A nanobody against an anti-proliferative domain, one change at a time

The target is an anti-proliferative protein domain-containing protein from Caenorhabditis, and the sequence used may be one domain of it. Proteins with this kind of domain, such as the BTG/Tob family, are known for restraining cell growth.

Target sequence: MFLEVQETVRFLASFMYGRIPRSRVKAFCAHLSSLLSEAIDEKQTVERFDLIVFADGKSDEAIVQAARRAYVHLTELQECMNNGLIMEITDGRVRALTPFSAQIVFPKTANPMEFEKLRIH

The binder is a nanobody, a single antibody domain that usually grips its target with three loops, CDR1, CDR2 and CDR3. Residues are numbered sequentially along each chain as shown.

Starting binder sequence: QVQLVESGGGLVQAGGSLRLSCAASGYTSGIQSMGWFRQAPGKEREGVAAMYFRVNVALYADSVKGRFTISRDKGKNTVYLQMDSLKPEDTATYYCAAEYINEDGEEPRQWGQGTQVTVSS

In silico complex, binder last:
Amino acid sequence: MFLEVQETVRFLASFMYGRIPRSRVKAFCAHLSSLLSEAIDEKQTVERFDLIVFADGKSDEAIVQAARRAYVHLTELQECMNNGLIMEITDGRVRALTPFSAQIVFPKTANPMEFEKLRIH
Amino acid sequence: QVQLVESGGGLVQAGGSLRLSCAASGYTSGIQSMGWFRQAPGKEREGVAAMYFRVNVALYADSVKGRFTISRDKGKNTVYLQMDSLKPEDTATYYCAAEYINEDGEEPRQWGQGTQVTVSS
């Protein structure tokens, strides 16, 4: 699940640019990639990994530790993520889950307009 | 196939409370999430709240956060929406929704029939 982890991290970072200094965003991404890879490897038989990102008063430890190691304040990170989300990471697919939609993050579409259609319905 | 039955709607004064319920039957083993959307006349249907079963995490729309609570009966495919501090703006038809994985591996969304909630000033 190497590509799936990278695309998950890239997607989350997209909320951080413009609000958190670029060097800290890059450090956050590096730490989160490592922490997610370790967590997924430890579960060996997992076909699906759910990553909780500031949802229902909860965040996965990987998010919290990546922020701390990158010197990103948790409150600032939470503000970037607004309503929170759950990242669903499976072999060959990454989705971002909200109460309103499931957005396919990976594989990427060839057409951004088609990406919007998949996200809404 | 999943069938959804809502109940608990009605007429209530502003500041009051209602509790909606939604029971799922049929092919319930594939259900990944359950929650509510609402639609007022002349407006688009909007997401209100959802419970994600794999992680037991709730997500809420900003407009209802702190006033509405979604919960699930342990071991049952029934979710509840407790609606407190109701406002006239909450007046809408409320639809239960479930996302599930079908026999073909597709992930459709099933809708209930809708229940009317009317909040008078």

Structures and outcomes alike were computed, not measured: a structure prediction model's confidence in the interface stood in for the effect of each sequence change.

The site on the target mixes charge and grease. Arg48, Arg93 and Arg95 supply positive charge, Asp50, Asp56 and Glu88 supply negative charge, and Ile52, Ile86, Leu97, Pro99 and Phe100 offer hydrophobic surface. In the starting model, the binder's CDR2 did much of the work. Its Tyr52 lay against Ile86 and Leu97, Arg54 paired with Asp50, and Val55 and Val57 covered Ile52. From CDR3, the binder's Glu107 formed salt bridges with all three arginines, although it also sat close to the like-charged Glu88. Each variant below was built on the best design so far and compared with it.

1. The first variant carried two edits in CDR2: leucine in place of Tyr52 and serine in place of Val55. Tyr52 touched the target's Ile86 and Leu97 and hydrogen-bonded to the backbone of Thr98, while Val55 rested on Asp50 and Ile52. The variant ranked worse, so the starting design stayed in place. Leu52 kept its hydrophobic neighbors but lost the hydrogen bond, and Ser55 still met Asp50 but no longer Ile52. Serine is smaller and more polar than valine, which may have cost some hydrophobic contact, though the two edits cannot be separated.

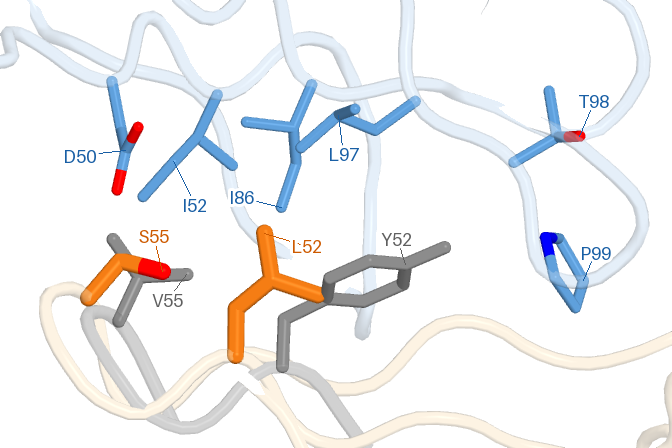
Leucine in place of Tyr52 and serine in place of Val55, with target residues Asp50, Ile52, Ile86, Leu97, Thr98 and Pro99. Dashes in these pictures mark polar contacts in a single prediction; the text follows the consensus of the predictions, so the two can differ.

2. Next came glycine in place of Asp104, in CDR3. Asp104 had no steady contact with the target. The variant ranked about level with the best design so far, which was kept. Gly104 made no steady contact either, so a near-neutral result is unsurprising at a position that seems to sit outside the interface.

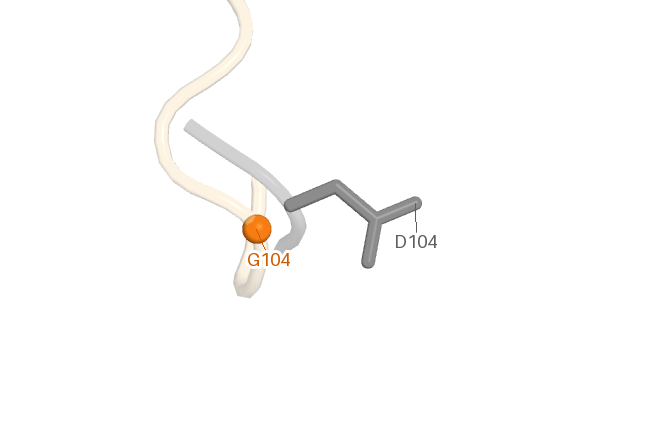
Glycine in place of Asp104, with no target residue close enough to be drawn.

3. This variant paired aspartate in place of Ser29, in CDR1, with isoleucine in place of Arg109, in CDR3. Ser29 had no steady contact, and Arg109 only grazed the target's Phe100 and Ser101. The predicted affinity increased, and both edits were carried forward. Neither new side chain made a steady contact of its own. Elsewhere, the binder's Glu99 gained a salt bridge with Arg95, while Glu107 let go of Arg95 and kept Arg48 and Arg93. Both edits made the binder less positive, which may suit a site with several arginines, but the contacts do not show which edit mattered.

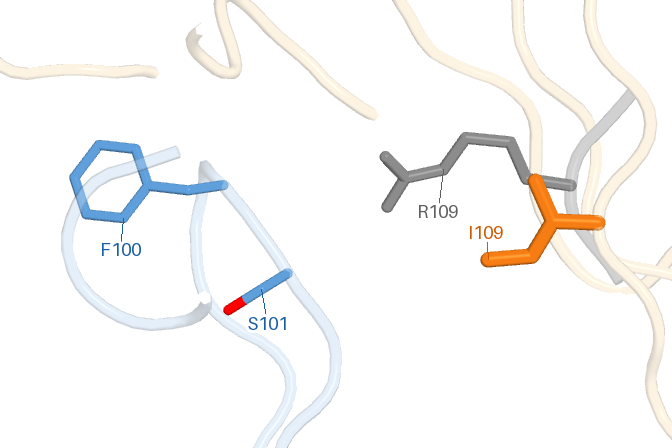
Isoleucine in place of Arg109, with target residues Phe100 and Ser101.

4. Histidine in place of Asn56 was tried alone in CDR2. Asn56 reached the target through its backbone, which hydrogen-bonded to Lys58. There was no real change in rank, and the edit was not carried forward. His56 made the same backbone hydrogen bond. Since that bond does not depend on the side chain, the swap probably had little to disturb.

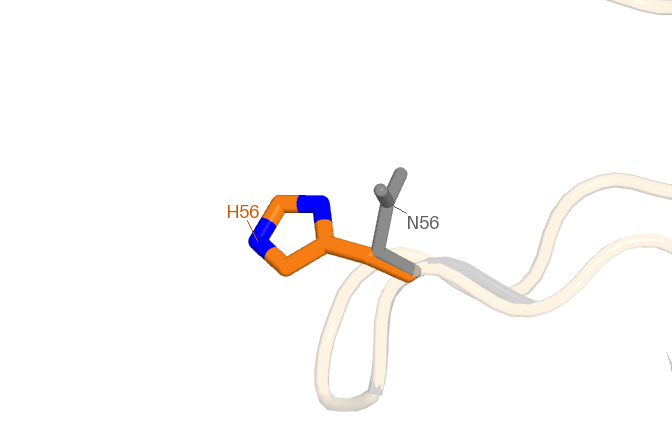
Histidine in place of Asn56, with no target residue close enough to be drawn.

5. Leucine in place of Arg54 was another single edit in CDR2. Arg54 formed a salt bridge with the target's Asp50 and lay against Arg48, despite sharing that residue's positive charge. The variant ranked far worse, and Arg54 was retained. Leu54 still touched Arg48 but had no charge to offer Asp50. Losing that salt bridge is the likeliest reason for the large predicted drop.

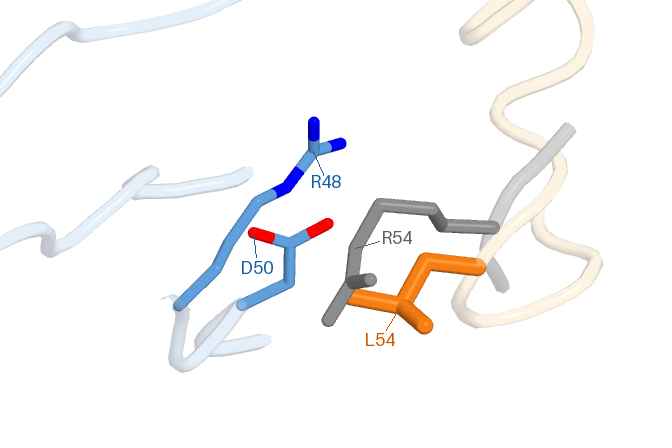
Leucine in place of Arg54, with target residues Arg48 and Asp50.

6. Three edits arrived together: valine in place of Tyr52 and tyrosine in place of Ala58, both in CDR2, and asparagine in place of Glu99 in CDR3. Tyr52 touched Ile86 and Leu97, the backbone of Ala58 hydrogen-bonded to Asp56, and Glu99 held its salt bridge with Arg95. Predicted affinity decreased, and none of the three was kept. The nanobody also settled in a different pose. Val52 met Ile86 and Pro99, Tyr58 kept the backbone bond and added side-chain contact with Asp56, and Asn99 lay against Phe100. Asparagine carries no charge to pair with Arg95, a plausible part of the loss, but the edits cannot be told apart.

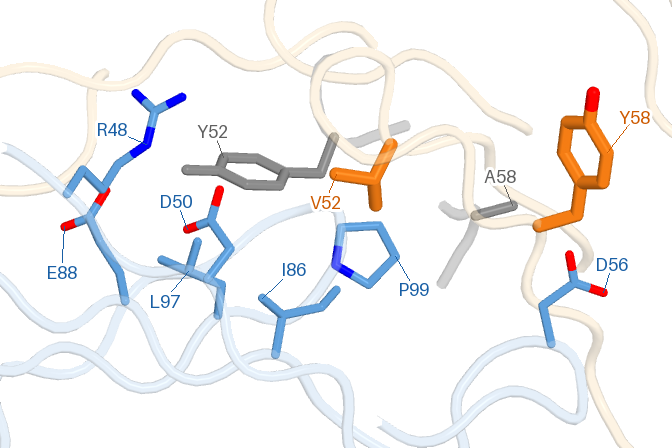
Valine in place of Tyr52 and tyrosine in place of Ala58, with target residues Arg48, Asp50, Asp56, Ile86, Glu88, Leu97 and Pro99.

7. Two CDR3 edits followed: aspartate in place of Glu99 and lysine in place of Ile101. Glu99 was paired with Arg95, and Ile101 just brushed Arg48. This variant ranked worse and was set aside. Asp99 preserved the salt bridge with Arg95, and Glu107 regained one with the same arginine, yet Lys101 had no steady contact. A new positive charge near the target's arginines may have been unwelcome, though the shorter acid at position 99 could also have contributed.

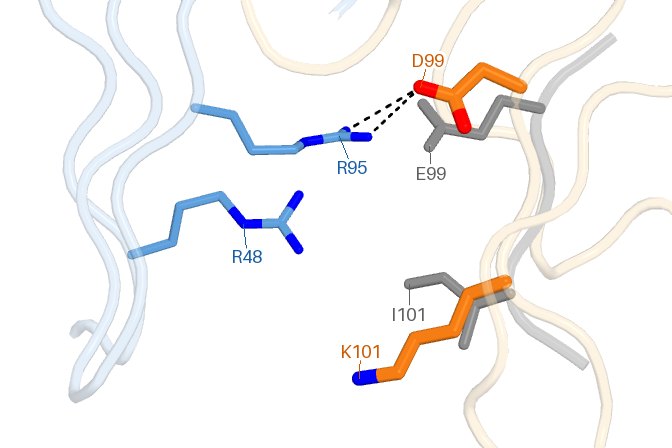
Aspartate in place of Glu99 and lysine in place of Ile101, with target residues Arg48 and Arg95.

8. Position 54 came up again, now with tyrosine in place of Arg54. The arginine was still making its salt bridge with Asp50 and resting on Arg48. Again the variant ranked worse, though not by the wide margin seen with leucine, and arginine stayed. Tyr54 touched both Arg48 and Asp50. Contact alone seems not to have replaced the charge pairing with Asp50.

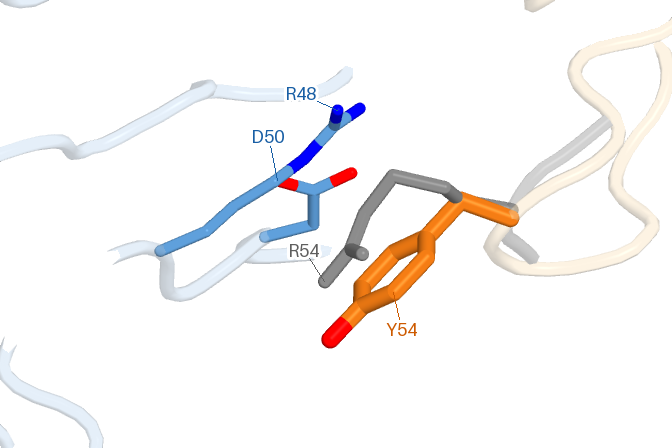
Tyrosine in place of Arg54, with target residues Arg48 and Asp50.

9. This variant combined arginine in place of Val55, asparagine in place of Ala58 and glutamine in place of Glu99. Val55 covered Asp50 and Ile52, Ala58 supplied a backbone hydrogen bond to Asp56, and Glu99 paired with Arg95. The result was a lower rank, and the best design so far was unchanged. On paper there were gains: Arg55 formed a salt bridge with the target's Asp60 and hydrogen-bonded to the backbone of Asp50, and Asn58 kept its bond to Asp56 and touched that residue more. Gln99, however, only skimmed Arg95. Losing the negative charge there may have outweighed the additions, but that remains an inference from a mixed set.

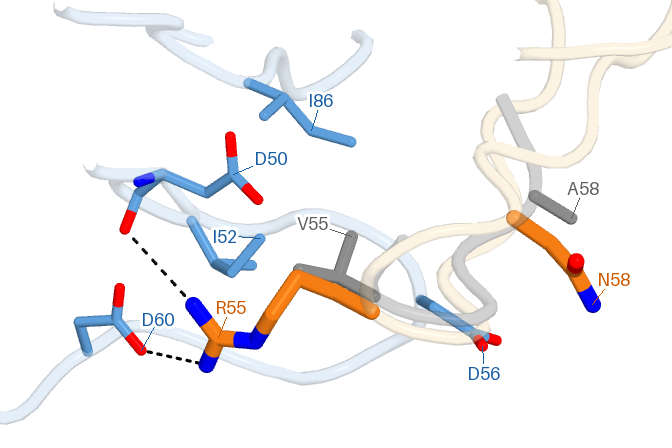
Arginine in place of Val55 and asparagine in place of Ala58, with target residues Asp50, Ile52, Asp56, Asp60 and Ile86.

10. Histidine in place of Tyr52 was joined by glycine in place of Asn56, both in CDR2. Tyr52 lay on Ile86 and Leu97, and the backbone of Asn56 hydrogen-bonded to Lys58. The pair ranked worse and was not adopted. His52 kept both hydrophobic contacts and added a hydrogen bond to Glu88, whereas Gly56 merely grazed Asp56 and lost the bond to Lys58. Glycine's flexibility may have loosened the loop, but the contacts do not settle which edit was to blame.

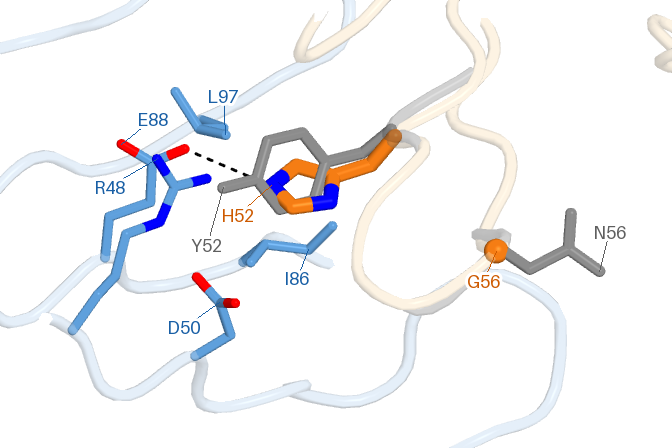
Histidine in place of Tyr52 and glycine in place of Asn56, with target residues Arg48, Asp50, Ile86, Glu88 and Leu97.

11. Glycine in place of Glu107 tested the charged center of CDR3. Glu107 formed salt bridges with Arg48 and Arg93 while sitting near the like-charged Glu88. Predicted affinity fell sharply, and the glutamate was kept. The model could not place this variant on the target with confidence, so its contacts cannot be read. Removing the negative charge that answered two arginines is the probable cause.

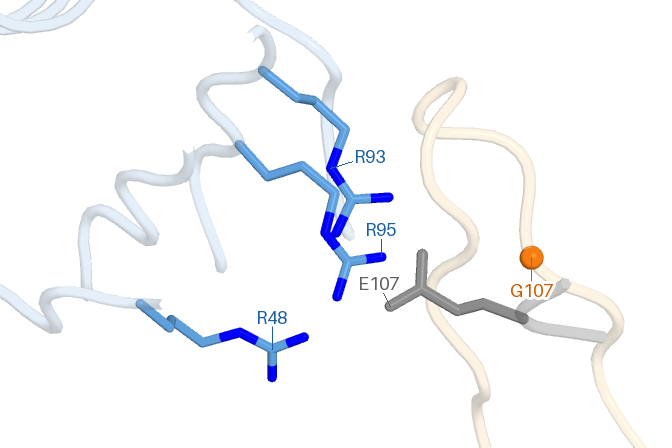
Glycine in place of Glu107, the variant laid onto the earlier design's pose, with target residues Arg48, Arg93 and Arg95.

12. Three CDR2 edits were made at once: histidine in place of Tyr52, threonine in place of Val55 and glycine in place of Ala58. The old residues touched Ile86 and Leu97 (Tyr52), Asp50 and Ile52 (Val55), and Asp56 through a backbone hydrogen bond (Ala58). The variant ranked better, and all three edits were carried forward. His52 touched Asp50, Ile86 and Leu97 and hydrogen-bonded to Glu88. Thr55 held both of valine's contacts, and Gly58 kept the backbone bond. Glu107 regained Arg95, although Asn56 lost its bond to Lys58. Histidine can serve polar and hydrophobic neighbors together, which may have helped, but the same residue had appeared in a lower-ranked pair, so the credit belongs to the set.

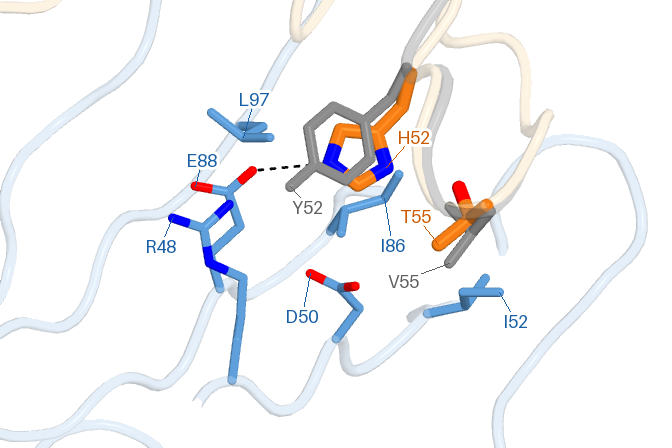
Histidine in place of Tyr52 and threonine in place of Val55, with target residues Arg48, Asp50, Ile52, Ile86, Glu88 and Leu97.

13. Tyrosine in place of Asn56 and phenylalanine in place of Gly58 brought two large aromatic residues into CDR2. Asn56 now only brushed Asp56 and Lys58, while the backbone of Gly58 hydrogen-bonded to Asp56. The variant ranked worse, leaving the best design so far as it was. The pose shifted: Tyr56 found no steady contact, and Phe58 pressed against Asp56 without the backbone bond. The binder's Ser33 and Phe37 gained hydrophobic neighbors, but Gln32 lost Arg48, and His52 lost Glu88 and Leu97. Bulky aromatics beside a charged aspartate may be a poor fit here, although the two edits were not separated.

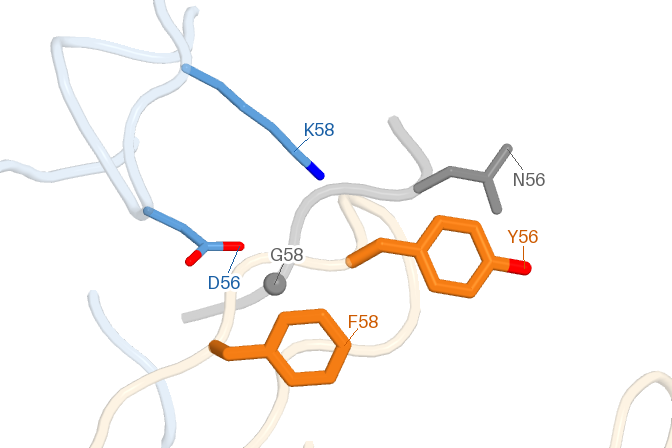
Phenylalanine in place of Gly58 and tyrosine in place of Asn56, with target residues Asp56 and Lys58.

14. Isoleucine in place of Ser33 was a single edit in CDR1. In the best design so far, Ser33 had no steady contact with the target. The variant ranked better, and Ile33 was carried forward. The new side chain lay against Leu97. Exchanging a small polar residue for a larger hydrophobic one beside a leucine is a simple, likely explanation, and here no other edit shares the credit.

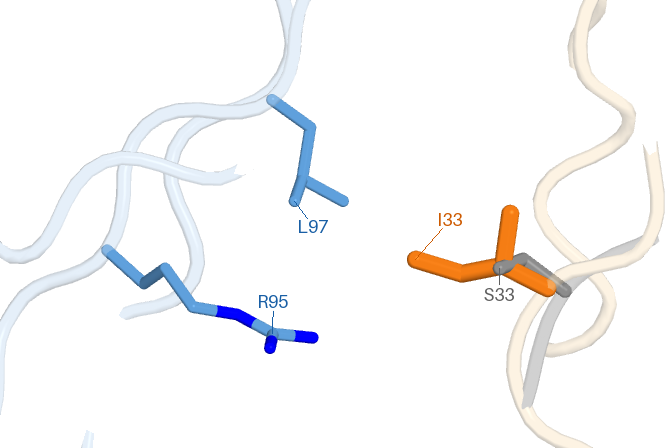
Isoleucine in place of Ser33, the old binder laid onto the new pose, with target residues Arg95 and Leu97.

15. Arginine in place of Glu99 reversed the charge at this CDR3 position. Glu99 was in a salt bridge with the target's Arg95. Predicted affinity decreased, and glutamate remained. Arg99 sat close to Arg95 with the same charge, so an attraction had probably become a repulsion.

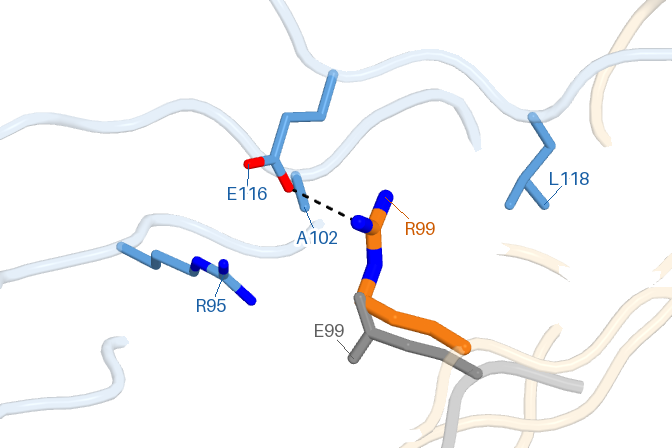
Arginine in place of Glu99, with target residues Arg95, Ala102, Glu116 and Leu118.

16. The last variant joined histidine in place of Asn56, in CDR2, with glycine in place of Glu103, in CDR3. Asn56 brushed Asp56 and Lys58, and Glu103 had no steady contact. The rank was essentially unchanged, and neither edit was adopted. His56 grazed Asp56, and Gly103 touched nothing steadily, which fits two positions at the margin of the interface.

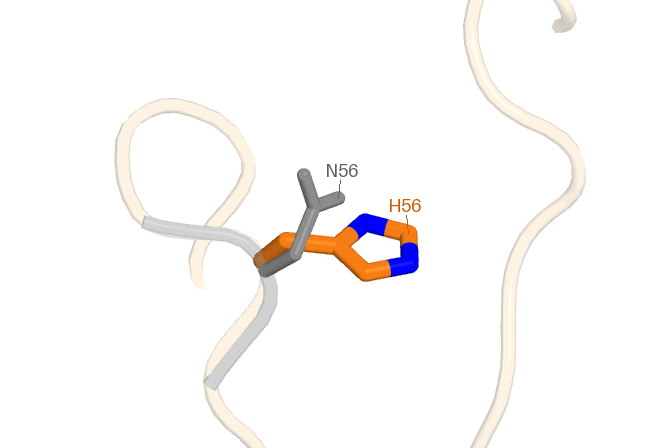
Histidine in place of Asn56, with no target residue close enough to be drawn.

The best design overall was therefore the one reached with Ile33. It ranked far better than the start and carried Asp29, Ile33, His52, Thr55, Gly58 and Ile109.

Final binder sequence: QVQLVESGGGLVQAGGSLRLSCAASGYTDGIQIMGWFRQAPGKEREGVAAMHFRTNVGLYADSVKGRFTISRDKGKNTVYLQMDSLKPEDTATYYCAAEYINEDGEEPIQWGQGTQVTVSS

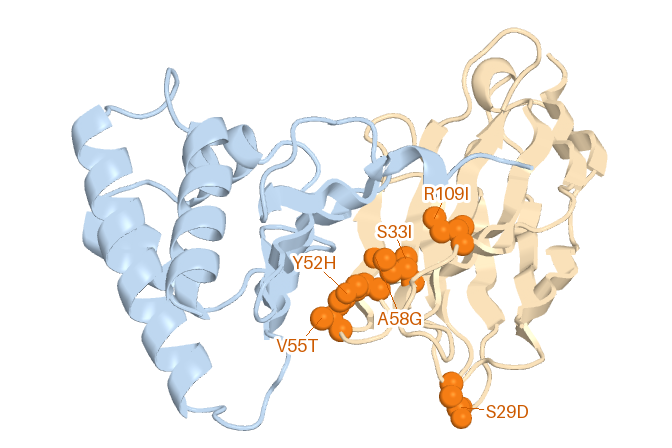
The whole final complex, with the target in pale blue, the binder in pale orange and the side chains that differ from the start as orange spheres.

What this target wants from a binder, as far as the predictions go, is charge in a few exact places and hydrophobic cover between them. They most clearly favor arginine at binder position 54, facing the target's Asp50; leucine and tyrosine both ranked worse there. They also favor glutamate at 107, facing the target's arginines, and at 99, facing Arg95. Reversing the charge at 99 ranked worse by itself, and the neutral replacements appeared only in lower-ranked groups.

Around those charges, isoleucine at 33 is favored against Leu97. Histidine at 52 can touch Ile86 and Leu97 while bonding to Glu88, but its support comes from a group of edits. Position 55 seems to suit a side chain that covers both Asp50 and Ile52, as valine and threonine did. At 58, the small glycine belonged to a favored set, while larger residues appeared only in lower-ranked ones, so bulk there is a tentative thing to avoid. So is added positive charge in CDR3, whether at 99, 101 or 109. Positions 103 and 104 look tolerant of glycine, and 56 of histidine, so they are expected to offer less than the charged and hydrophobic core.